The target is a DNA-binding protein from Bacillota, or possibly one domain of it: MMMEMELSVQKAKENNIDIEECYKKVDDFFRKHGVKKIGKGIYKGNKKDFDTFMKAQWDLPTTAWFLKIVDNWYFRYEGDTIEYREDALKSYYEVEARYADFVW

The starting binder is a nanobody (VHH): QVQLVESGGGLVQPGGSLRLSCAASGFKSIYSRMNWVRQPPGKGLEWVSGIHPIPDSTTYADSVEGRFTIIRDNDKKMVYLQMTSLKTEDTAVYYCARETEDSDDIDDRELLVEGQGTQVTVSS

Structure prediction before any mutation:
Amino acid sequence: MMMEMELSVQKAKENNIDIEECYKKVDDFFRKHGVKKIGKGIYKGNKKDFDTFMKAQWDLPTTAWFLKIVDNWYFRYEGDTIEYREDALKSYYEVEARYADFVW
Amino acid sequence: QVQLVESGGGLVQPGGSLRLSCAASGFKSIYSRMNWVRQPPGKGLEWVSGIHPIPDSTTYADSVEGRFTIIRDNDKKMVYLQMTSLKTEDTAVYYCARETEDSDDIDDRELLVEGQGTQVTVSS
Repeated sequence: MMMEMELSVQKAKENNIDIEECYKKVDDFFRKHGVKKIGKGIYKGNKKDFDTFMKAQWDLPTTAWFLKIVDNWYFRYEGDTIEYREDALKSYYEVEARYADFVW
Repeated sequence: QVQLVESGGGLVQPGGSLRLSCAASGFKSIYSRMNWVRQPPGKGLEWVSGIHPIPDSTTYADSVEGRFTIIRDNDKKMVYLQMTSLKTEDTAVYYCARETEDSDDIDDRELLVEGQGTQVTVSS
């Protein structure tokens, strides 16, 4: 399992957000849970790390910064190629649109 | 204004069952994760279970896994905790809780306990 996250330097500046601190927060989260960082904003785990990746997927959009500055956000299942990766931003906004009239 | 109202607590014998309810209102996020937490006599709060609204992804504390089931009914704006095989150590005040929003860190989520809770007493 892999997560890939690309944050925008330009959007971070426009929002007065420290982009390197944002990367560090995500790096620290995955490192704390034993998930390997394999590149900037790129994290690789195995089947035992499923709950850690699920938490990242659910919690990142609710942070004060993520949706303001993210450019690309992908998840890959084991054996997937870059061409068949899940676009997590597309998935997020499709669910939001489907339930736009739902409120608690 | 956010309102969380817990109910369904009571006195049960060990091995018994009970279903707690949480009526929730006053927040608009479709991604509000809901939780149950409990406070045993003379102890601090401990997390019991959580449920994501869409899809219905559930998580449990080790001490209750296999015995408790968290359920979400979006149409009724209710969260439930179905408890079975109750033990005396499950005695506590139970609260439903929502997570903080707009945190700067994905590990920086806190559970907001906003209701009065419901007492569960497991005793012979």

The site includes the target's helical residues Lys25, Phe29, Lys32, Lys55, Trp58, Asp59, Tyr92, Val95 and Tyr99, a loop from Thr63 to Trp65, and a tail ending in Trp104. Numbering is sequential along each chain and follows no antibody scheme. All structures and binding effects come from a prediction model, not from experiments.

The first variant is Tyr31Phe + His52Arg + Asp104Met. The original residues have no assignable contacts, because the starting design cannot be placed reliably. Against the target, this form is predicted to perform far better. Phe31 nestles among target Trp58, Tyr92, Val95 and Glu96. Arg52 forms a salt bridge with target Asp59, despite lying against the like-charged Lys55. Met104 rests on target Lys25 and Trp65, with a backbone hydrogen bond to the latter. Better nonpolar packing and charge pairing plausibly contribute, though their shares are unknown. All three substitutions are carried forward.

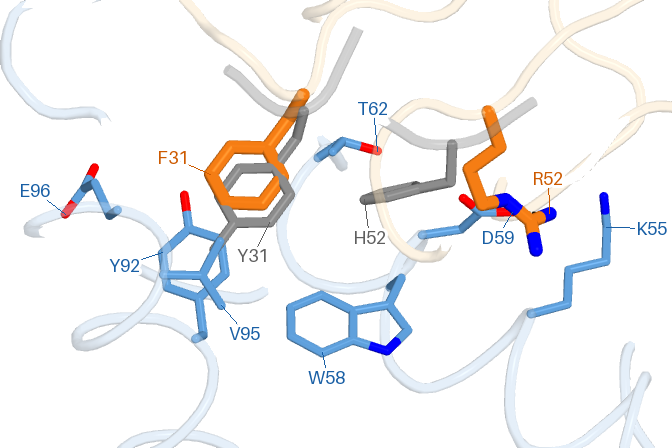
Tyr31Phe and His52Arg near target Trp58, Asp59 and Tyr92, with old side chains gray, new ones orange and target residues blue. Throughout, dashed lines are the polar contacts of just the one model drawn; only those that persist from model to model count as bonds in the text.

In Ile106Leu + Asp107Glu, the outgoing isoleucine touches target Val26, Phe29 and Leu60, while the aspartate touches target Phe29 and Lys55 and pairs with Lys32. Predicted binding holds. Leu106 meets target Phe29, Leu60 and Thr63, and Glu107 pairs with both lysines and hydrogen-bonds to target His33. Conserving nonpolar character and negative charge probably explains the similar result. Neither substitution is kept.

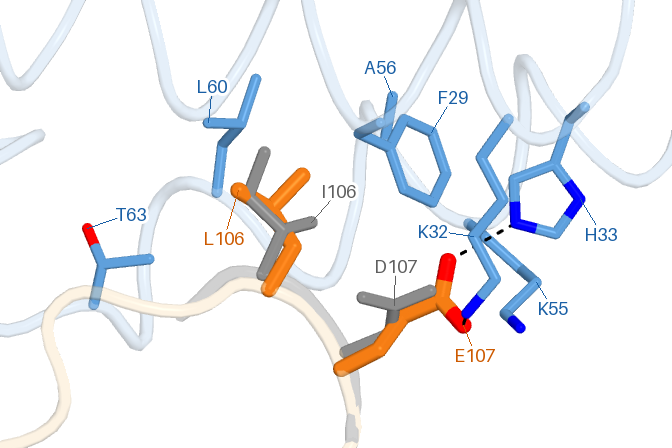
Ile106Leu and Asp107Glu beside target Phe29, Lys32, His33, Lys55 and Leu60.

Gly26Val + Phe31Arg + Ile54Asp replaces a glycine that shares a backbone hydrogen bond with target Trp104, the phenylalanine beside target Tyr92, and an isoleucine on target Trp58, Val95 and Tyr99. Following these changes, the binder is expected to bind far more weakly, and its placement becomes uncertain. Putting charges against a largely nonpolar patch is a likely cause, although Val26 may also strain the backbone.

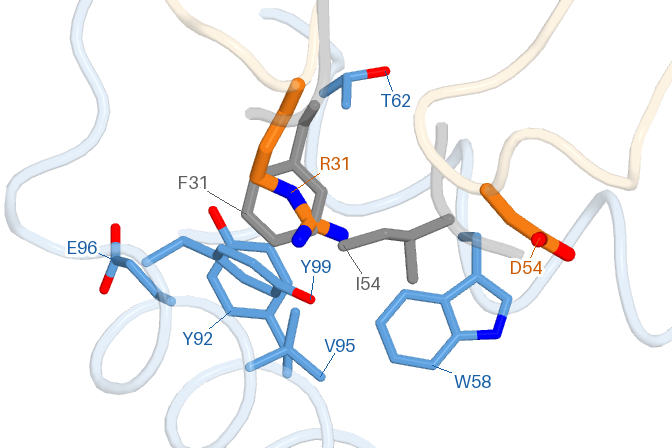
Phe31Arg and Ile54Asp, overlaid on the earlier design's pose, near target Trp58, Tyr92, Val95 and Tyr99.

Ser29Lys + Met104Asp alters a serine that grazes target Phe102 and Trp104 and the methionine on target Lys25 and Trp65. The model estimates greatly diminished binding and finds no dependable arrangement. Restoring aspartate probably sacrifices nonpolar contact with Trp65, but the added lysine could also contribute.

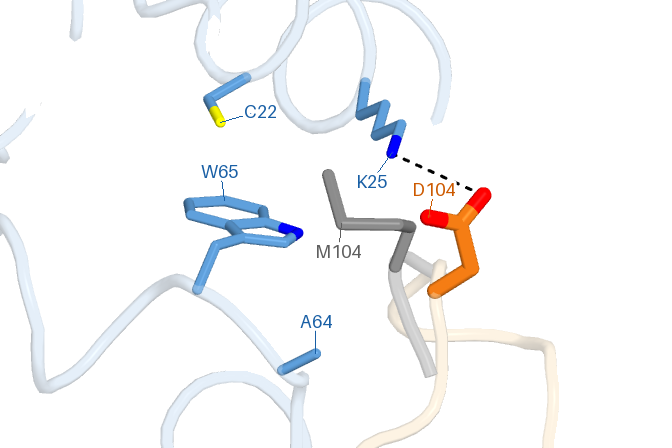
Met104Asp beside target Cys22, Lys25, Ala64 and Trp65.

The next variant, Phe27Thr + Ile106Leu, changes a ring lying against target Trp104 and the isoleucine on target Val26, Phe29 and Leu60. Binding drops, according to the model. Thr27 retains the contact and backbone hydrogen bond with Trp104, Leu106 trades target Val26 for Asp59, and binder Arg109 loses its bond to the target's Thr62 backbone. Since Leu106 is tolerated alongside Glu107, loss of the aromatic ring is the likelier cause.

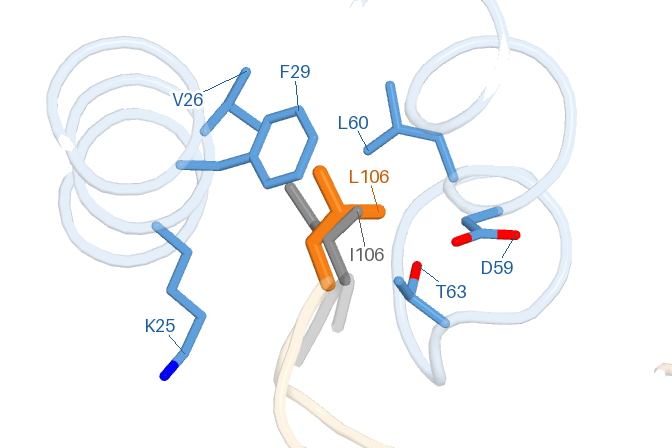
Ile106Leu among target Val26, Phe29, Asp59 and Leu60.

Phe31Arg + Glu101His + Arg109Ser involves the ring beside target Trp58 and Tyr92, a glutamate skimming target Thr62 and Thr63, and an arginine that hydrogen-bonds to target Thr62 and the backbones of Asp59 and Thr62. With these in place, the binder is predicted to bind far more loosely, without a settled position. Both a charge in the nonpolar patch and the loss of the arginine's hydrogen bonds could be responsible.

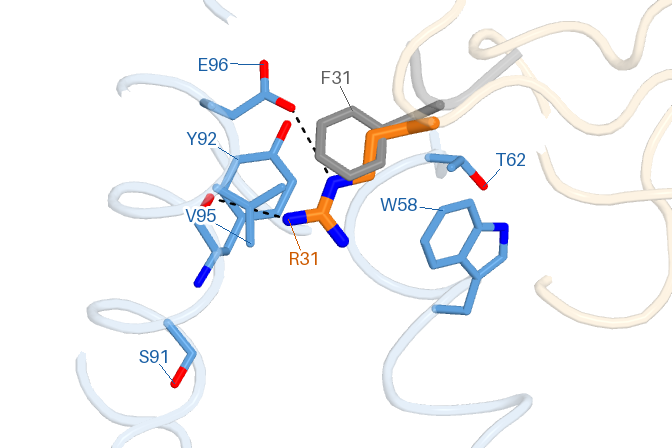
Phe31Arg near target Trp58, Tyr92, Val95 and Glu96.

Arg52Lys + Arg109Tyr exchanges the arginine paired with target Asp59 and the one bonded to target Thr62. This form is computed to perform far worse than the best design so far, and no credible complex emerges. Lysine preserves the charge, but neither replacement reproduces the hydrogen-bonding geometry of arginine, which may matter at either position.

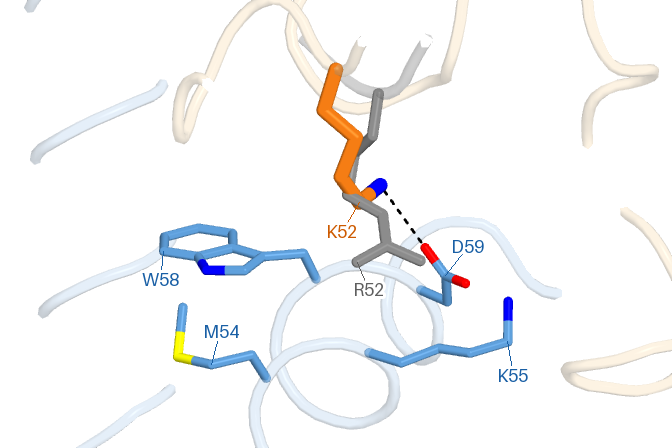
Arg52Lys beside target Met54, Lys55, Trp58 and Asp59.

In Gly26Pro + Lys28Trp + Asp105Gln, the glycine bonds to the backbone of target Trp104, the lysine brushes target Phe102, and the aspartate pairs with target Lys25. Modelled binding worsens sharply, leaving the interface undefined. Proline lacks an amide hydrogen and restricts the backbone, while glutamine cannot form a salt bridge, so several explanations are plausible.

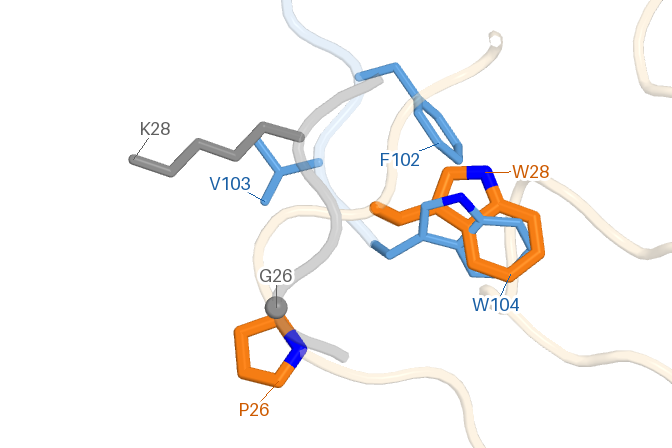
Gly26Pro and Lys28Trp, overlaid on the earlier design's pose, near target Phe102, Val103 and Trp104.

Phe27Pro + Pro55Ala + Asp102Trp replaces a phenylalanine backbone-bonded to target Trp104, a proline on target Met54 and Trp58, and an aspartate just reaching target Ala64. After these substitutions, predicted binding is far weaker and the binder has no clear placement. Proline may disrupt backbone pairing with the target's tail, and the bulky tryptophan may crowd the Ala64 loop.

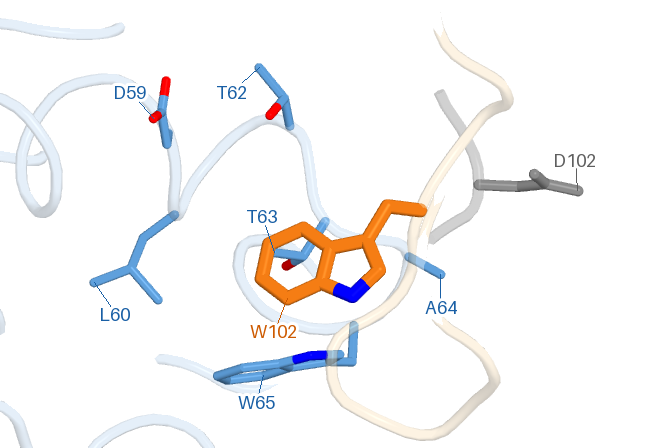
Asp102Trp, overlaid on the earlier design's pose, near target Thr62, Thr63, Ala64 and Trp65.

Phe27Trp + Ile30Val + Asp102Arg changes the same phenylalanine and aspartate, plus an isoleucine on target Tyr99 and Phe102. The model estimates a boost in binding. Each new residue keeps its predecessor's partners, while binder Pro53, Val79 and Ile106 gain contacts with target Phe102, Trp104 and Lys55, respectively. Binder Arg52 no longer sits close to the like-charged Lys55, although binder Ile54 and Pro55 lose some packing. A subtle reseating may explain the gain, which cannot be assigned to one substitution. All three are carried forward.

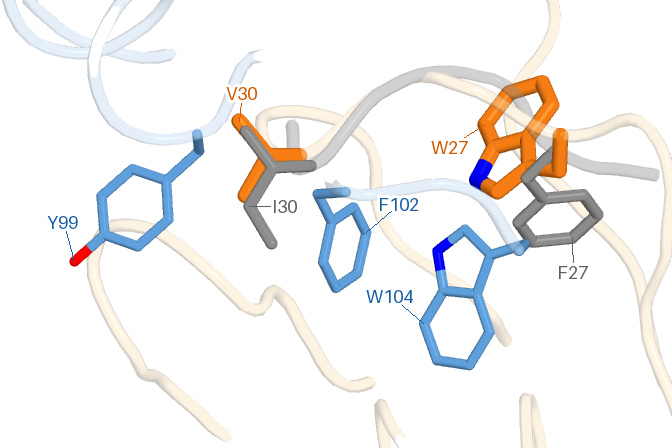
Phe27Trp and Ile30Val beside target Tyr99, Phe102 and Trp104.

Next comes Val30Ile + Ile54Leu + Arg109Asn, where the valine touches target Tyr99 and Phe102, the isoleucine touches Tyr99, and the arginine bonds to target Asp59 and Thr62. Binding falls steeply in the model, and no contacts can be trusted. The first two changes are conservative, so suspicion falls on asparagine, which is probably too short to replace the arginine's hydrogen bonds.

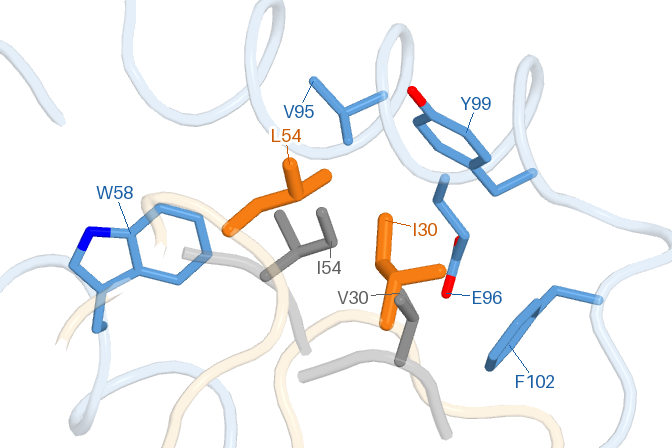
Val30Ile and Ile54Leu near target Trp58, Val95, Tyr99 and Phe102.

Met104Tyr + Ile106Val + Arg109His alters the methionine on target Lys25 and Trp65, the isoleucine among target Val26, Phe29, Lys55 and Leu60, and the arginine at target Thr62. Once these are introduced, the binder is expected to hold the target far more loosely, with no reliable orientation. A rigid ring, a smaller nonpolar group and a shorter hydrogen-bond donor could each spoil this loop's fit.

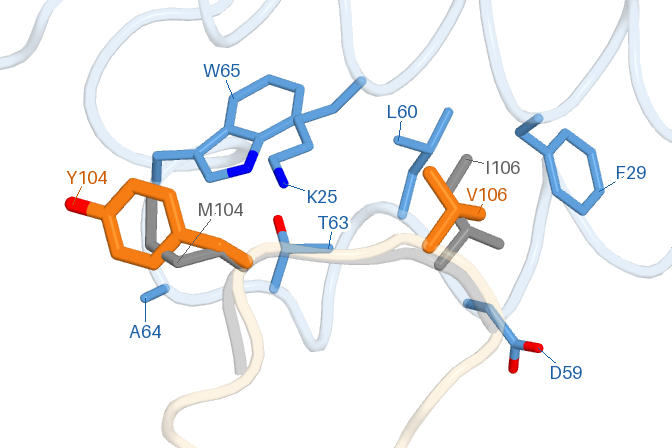
Met104Tyr and Ile106Val near target Lys25, Phe29, Leu60 and Trp65.

Ser29His + Arg52Asn replaces the serine at the edge of target Phe102 and Trp104 and the arginine paired with target Asp59. This form is predicted to perform far worse than the best design so far and cannot be positioned with confidence. Loss of the salt bridge is a reasonable explanation, though a larger residue at binder position 29 may also fit poorly.

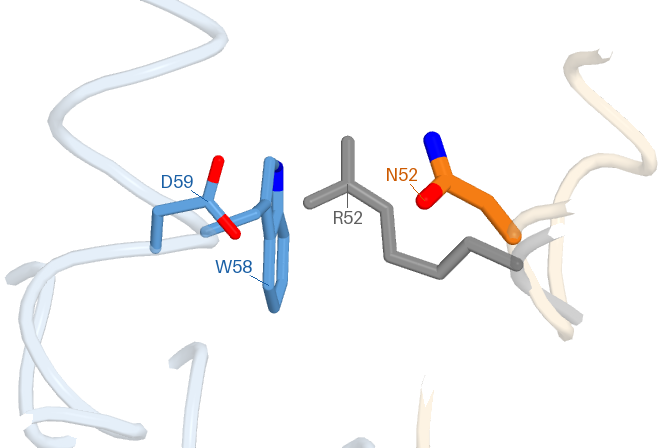
Arg52Asn, overlaid on the earlier design's pose, beside target Trp58 and Asp59.

In Trp27Ile + Ile106Asn, the tryptophan lies against target Trp104, and the isoleucine sits among target Val26, Phe29, Lys55 and Leu60. Computed binding worsens greatly, and the complex is unresolved. A polar amide probably suits that mostly nonpolar surface badly, and position 27 also loses its aromatic ring.

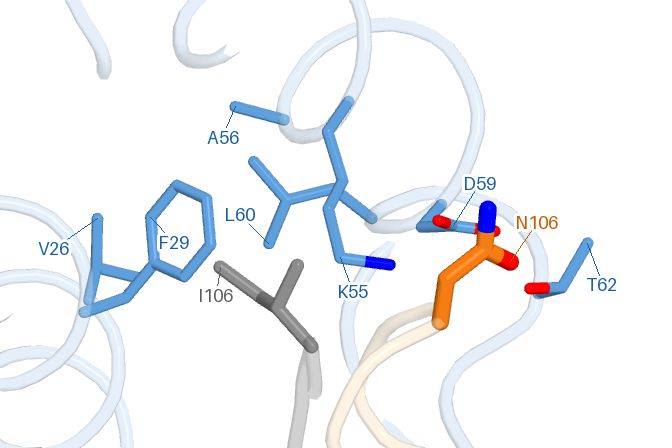
Ile106Asn, overlaid on the earlier design's pose, among target Val26, Phe29, Lys55 and Leu60.

Val30Ile + Arg52Tyr + Ile54Leu changes the valine and isoleucine on target Tyr99 and the arginine paired with target Asp59. Following this, the binder is predicted to bind more weakly. Ile30 keeps the valine's partners, Tyr52 lies against target Met54, Lys55 and Trp58, and Leu54 shifts to Trp58 and Val95. Binder Pro53 and Asn74 lose touch with target Phe102. The new packing apparently fails to offset these losses and the missing salt bridge. Because a defined complex survives with Ile30 and Leu54, the result further implicates Arg109Asn in the earlier variant that shares them.

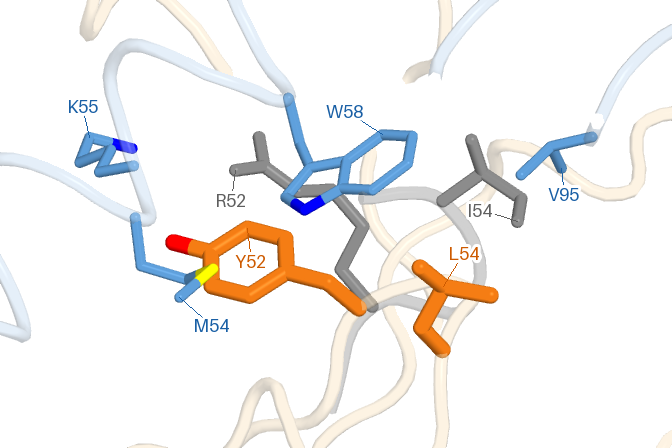
Arg52Tyr and Ile54Leu, with the old binder overlaid on the new pose, near target Met54, Lys55, Trp58 and Val95.

Pro55Met + Glu101Phe + Ser103Glu replaces a proline on target Trp58, a glutamate grazing target Thr63 and Ala64, and a serine backbone-bonded to Ala64. The model estimates much diminished binding and offers no firm placement. Larger side chains may prevent a close approach to the target's loop, and removing proline may loosen the binder's own.

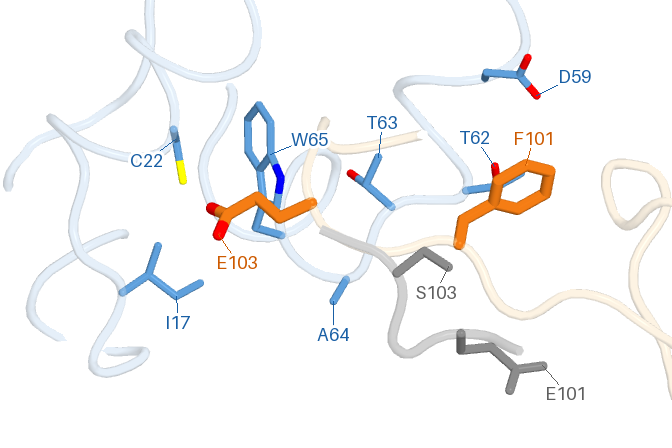
Glu101Phe and Ser103Glu, overlaid on the earlier design's pose, near target Thr62, Thr63, Ala64 and Trp65.

Pro53Leu + Asp108Asn changes a proline on target Phe102 and Trp104 and an aspartate with no consistent target partner. Binding rises, according to the model. Leu53 contacts target Tyr99 and Phe102, and binder Ile54 regains target Trp58 and Val95. Asn108 also lacks a steady partner, so improved nonpolar packing around Leu53 is the likelier cause, although it is not tested alone. Both substitutions are carried forward.

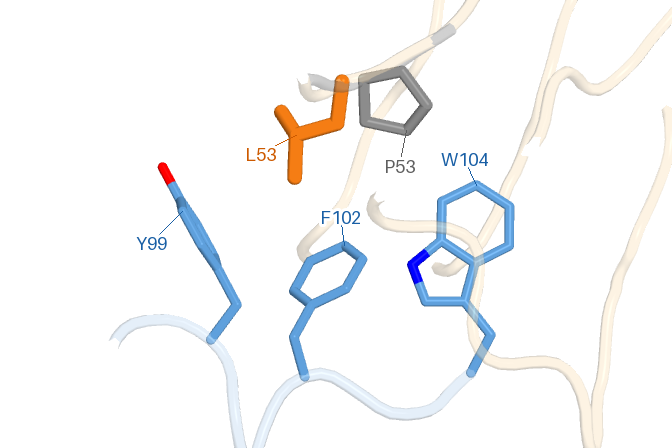
Pro53Leu beside target Tyr99, Phe102 and Trp104.

In Lys28Met + Leu53Phe + Asp107Tyr, the lysine brushes target Tyr99, Ala100 and Phe102, the leucine rests on Tyr99 and Phe102, and the aspartate forms salt bridges with target Lys32 and Lys55. With these changes made, the binder is predicted to bind far more loosely. Met28 reaches target Trp104 and Phe53 keeps the leucine's partners. Tyr107 contacts target Phe29, Lys32 and His33 but forms no salt bridge. Binder Asp105 also loses its pairing with target Lys25, and binder Trp27 its backbone bond to Trp104. The lost polar interactions probably outweigh the added packing.

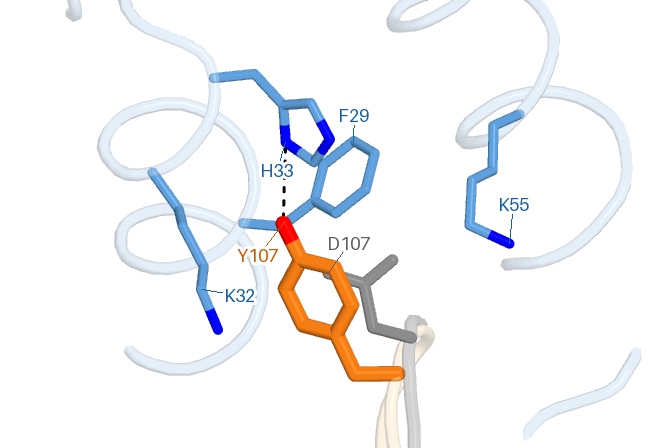
Asp107Tyr beside target Phe29, Lys32, His33 and Lys55.

The best design overall carries Phe27Trp + Ile30Val + Tyr31Phe + His52Arg + Pro53Leu + Asp102Arg + Asp104Met + Asp108Asn. It has a confidently modelled interface and is predicted to bind far better than the starting design.

Its sequence is: QVQLVESGGGLVQPGGSLRLSCAASGWKSVFSRMNWVRQPPGKGLEWVSGIRLIPDSTTYADSVEGRFTIIRDNDKKMVYLQMTSLKTEDTAVYYCARETERSMDIDNRELLVEGQGTQVTVSS

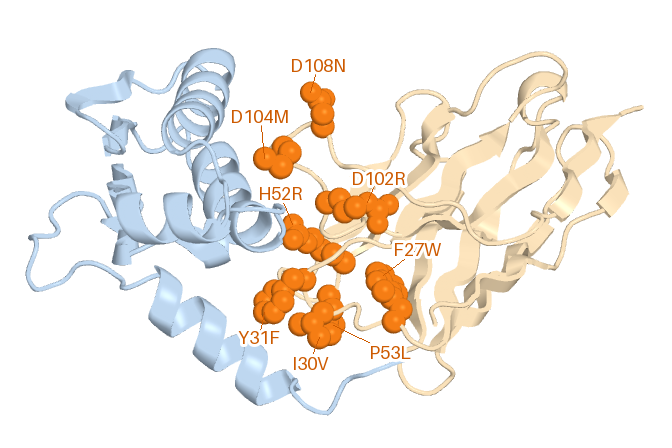
The final complex, with the target pale blue, the binder pale orange and side chains that differ from the start as orange spheres.

The predictions favor nonpolar binder residues on two target surfaces. Val30, Phe31, Leu53, Ile54 and Pro55 cover the patch formed by target Trp58, Tyr92, Val95, Tyr99 and Phe102. Binder Met104 and an isoleucine or possibly leucine at 106 cover target Trp65, Phe29 and Leu60. Around these, the favored binder has Arg52 facing target Asp59, Arg109 bonding around target Thr62, and acidic residues at 105 and 107 facing target Lys25, Lys32 and Lys55. Binder Gly26 and an aromatic residue at 27 pair with the backbone of target Trp104, as binder Ser103 does with target Ala64.

Because substitutions always come in groups, these preferences are inferences. With that caveat, the predictions argue against charges at binder positions 31, 54 and 104, a polar residue at 106, proline at 26 or 27, replacing the arginine at 52 or 109, and removing the negative charge at 105 or 107.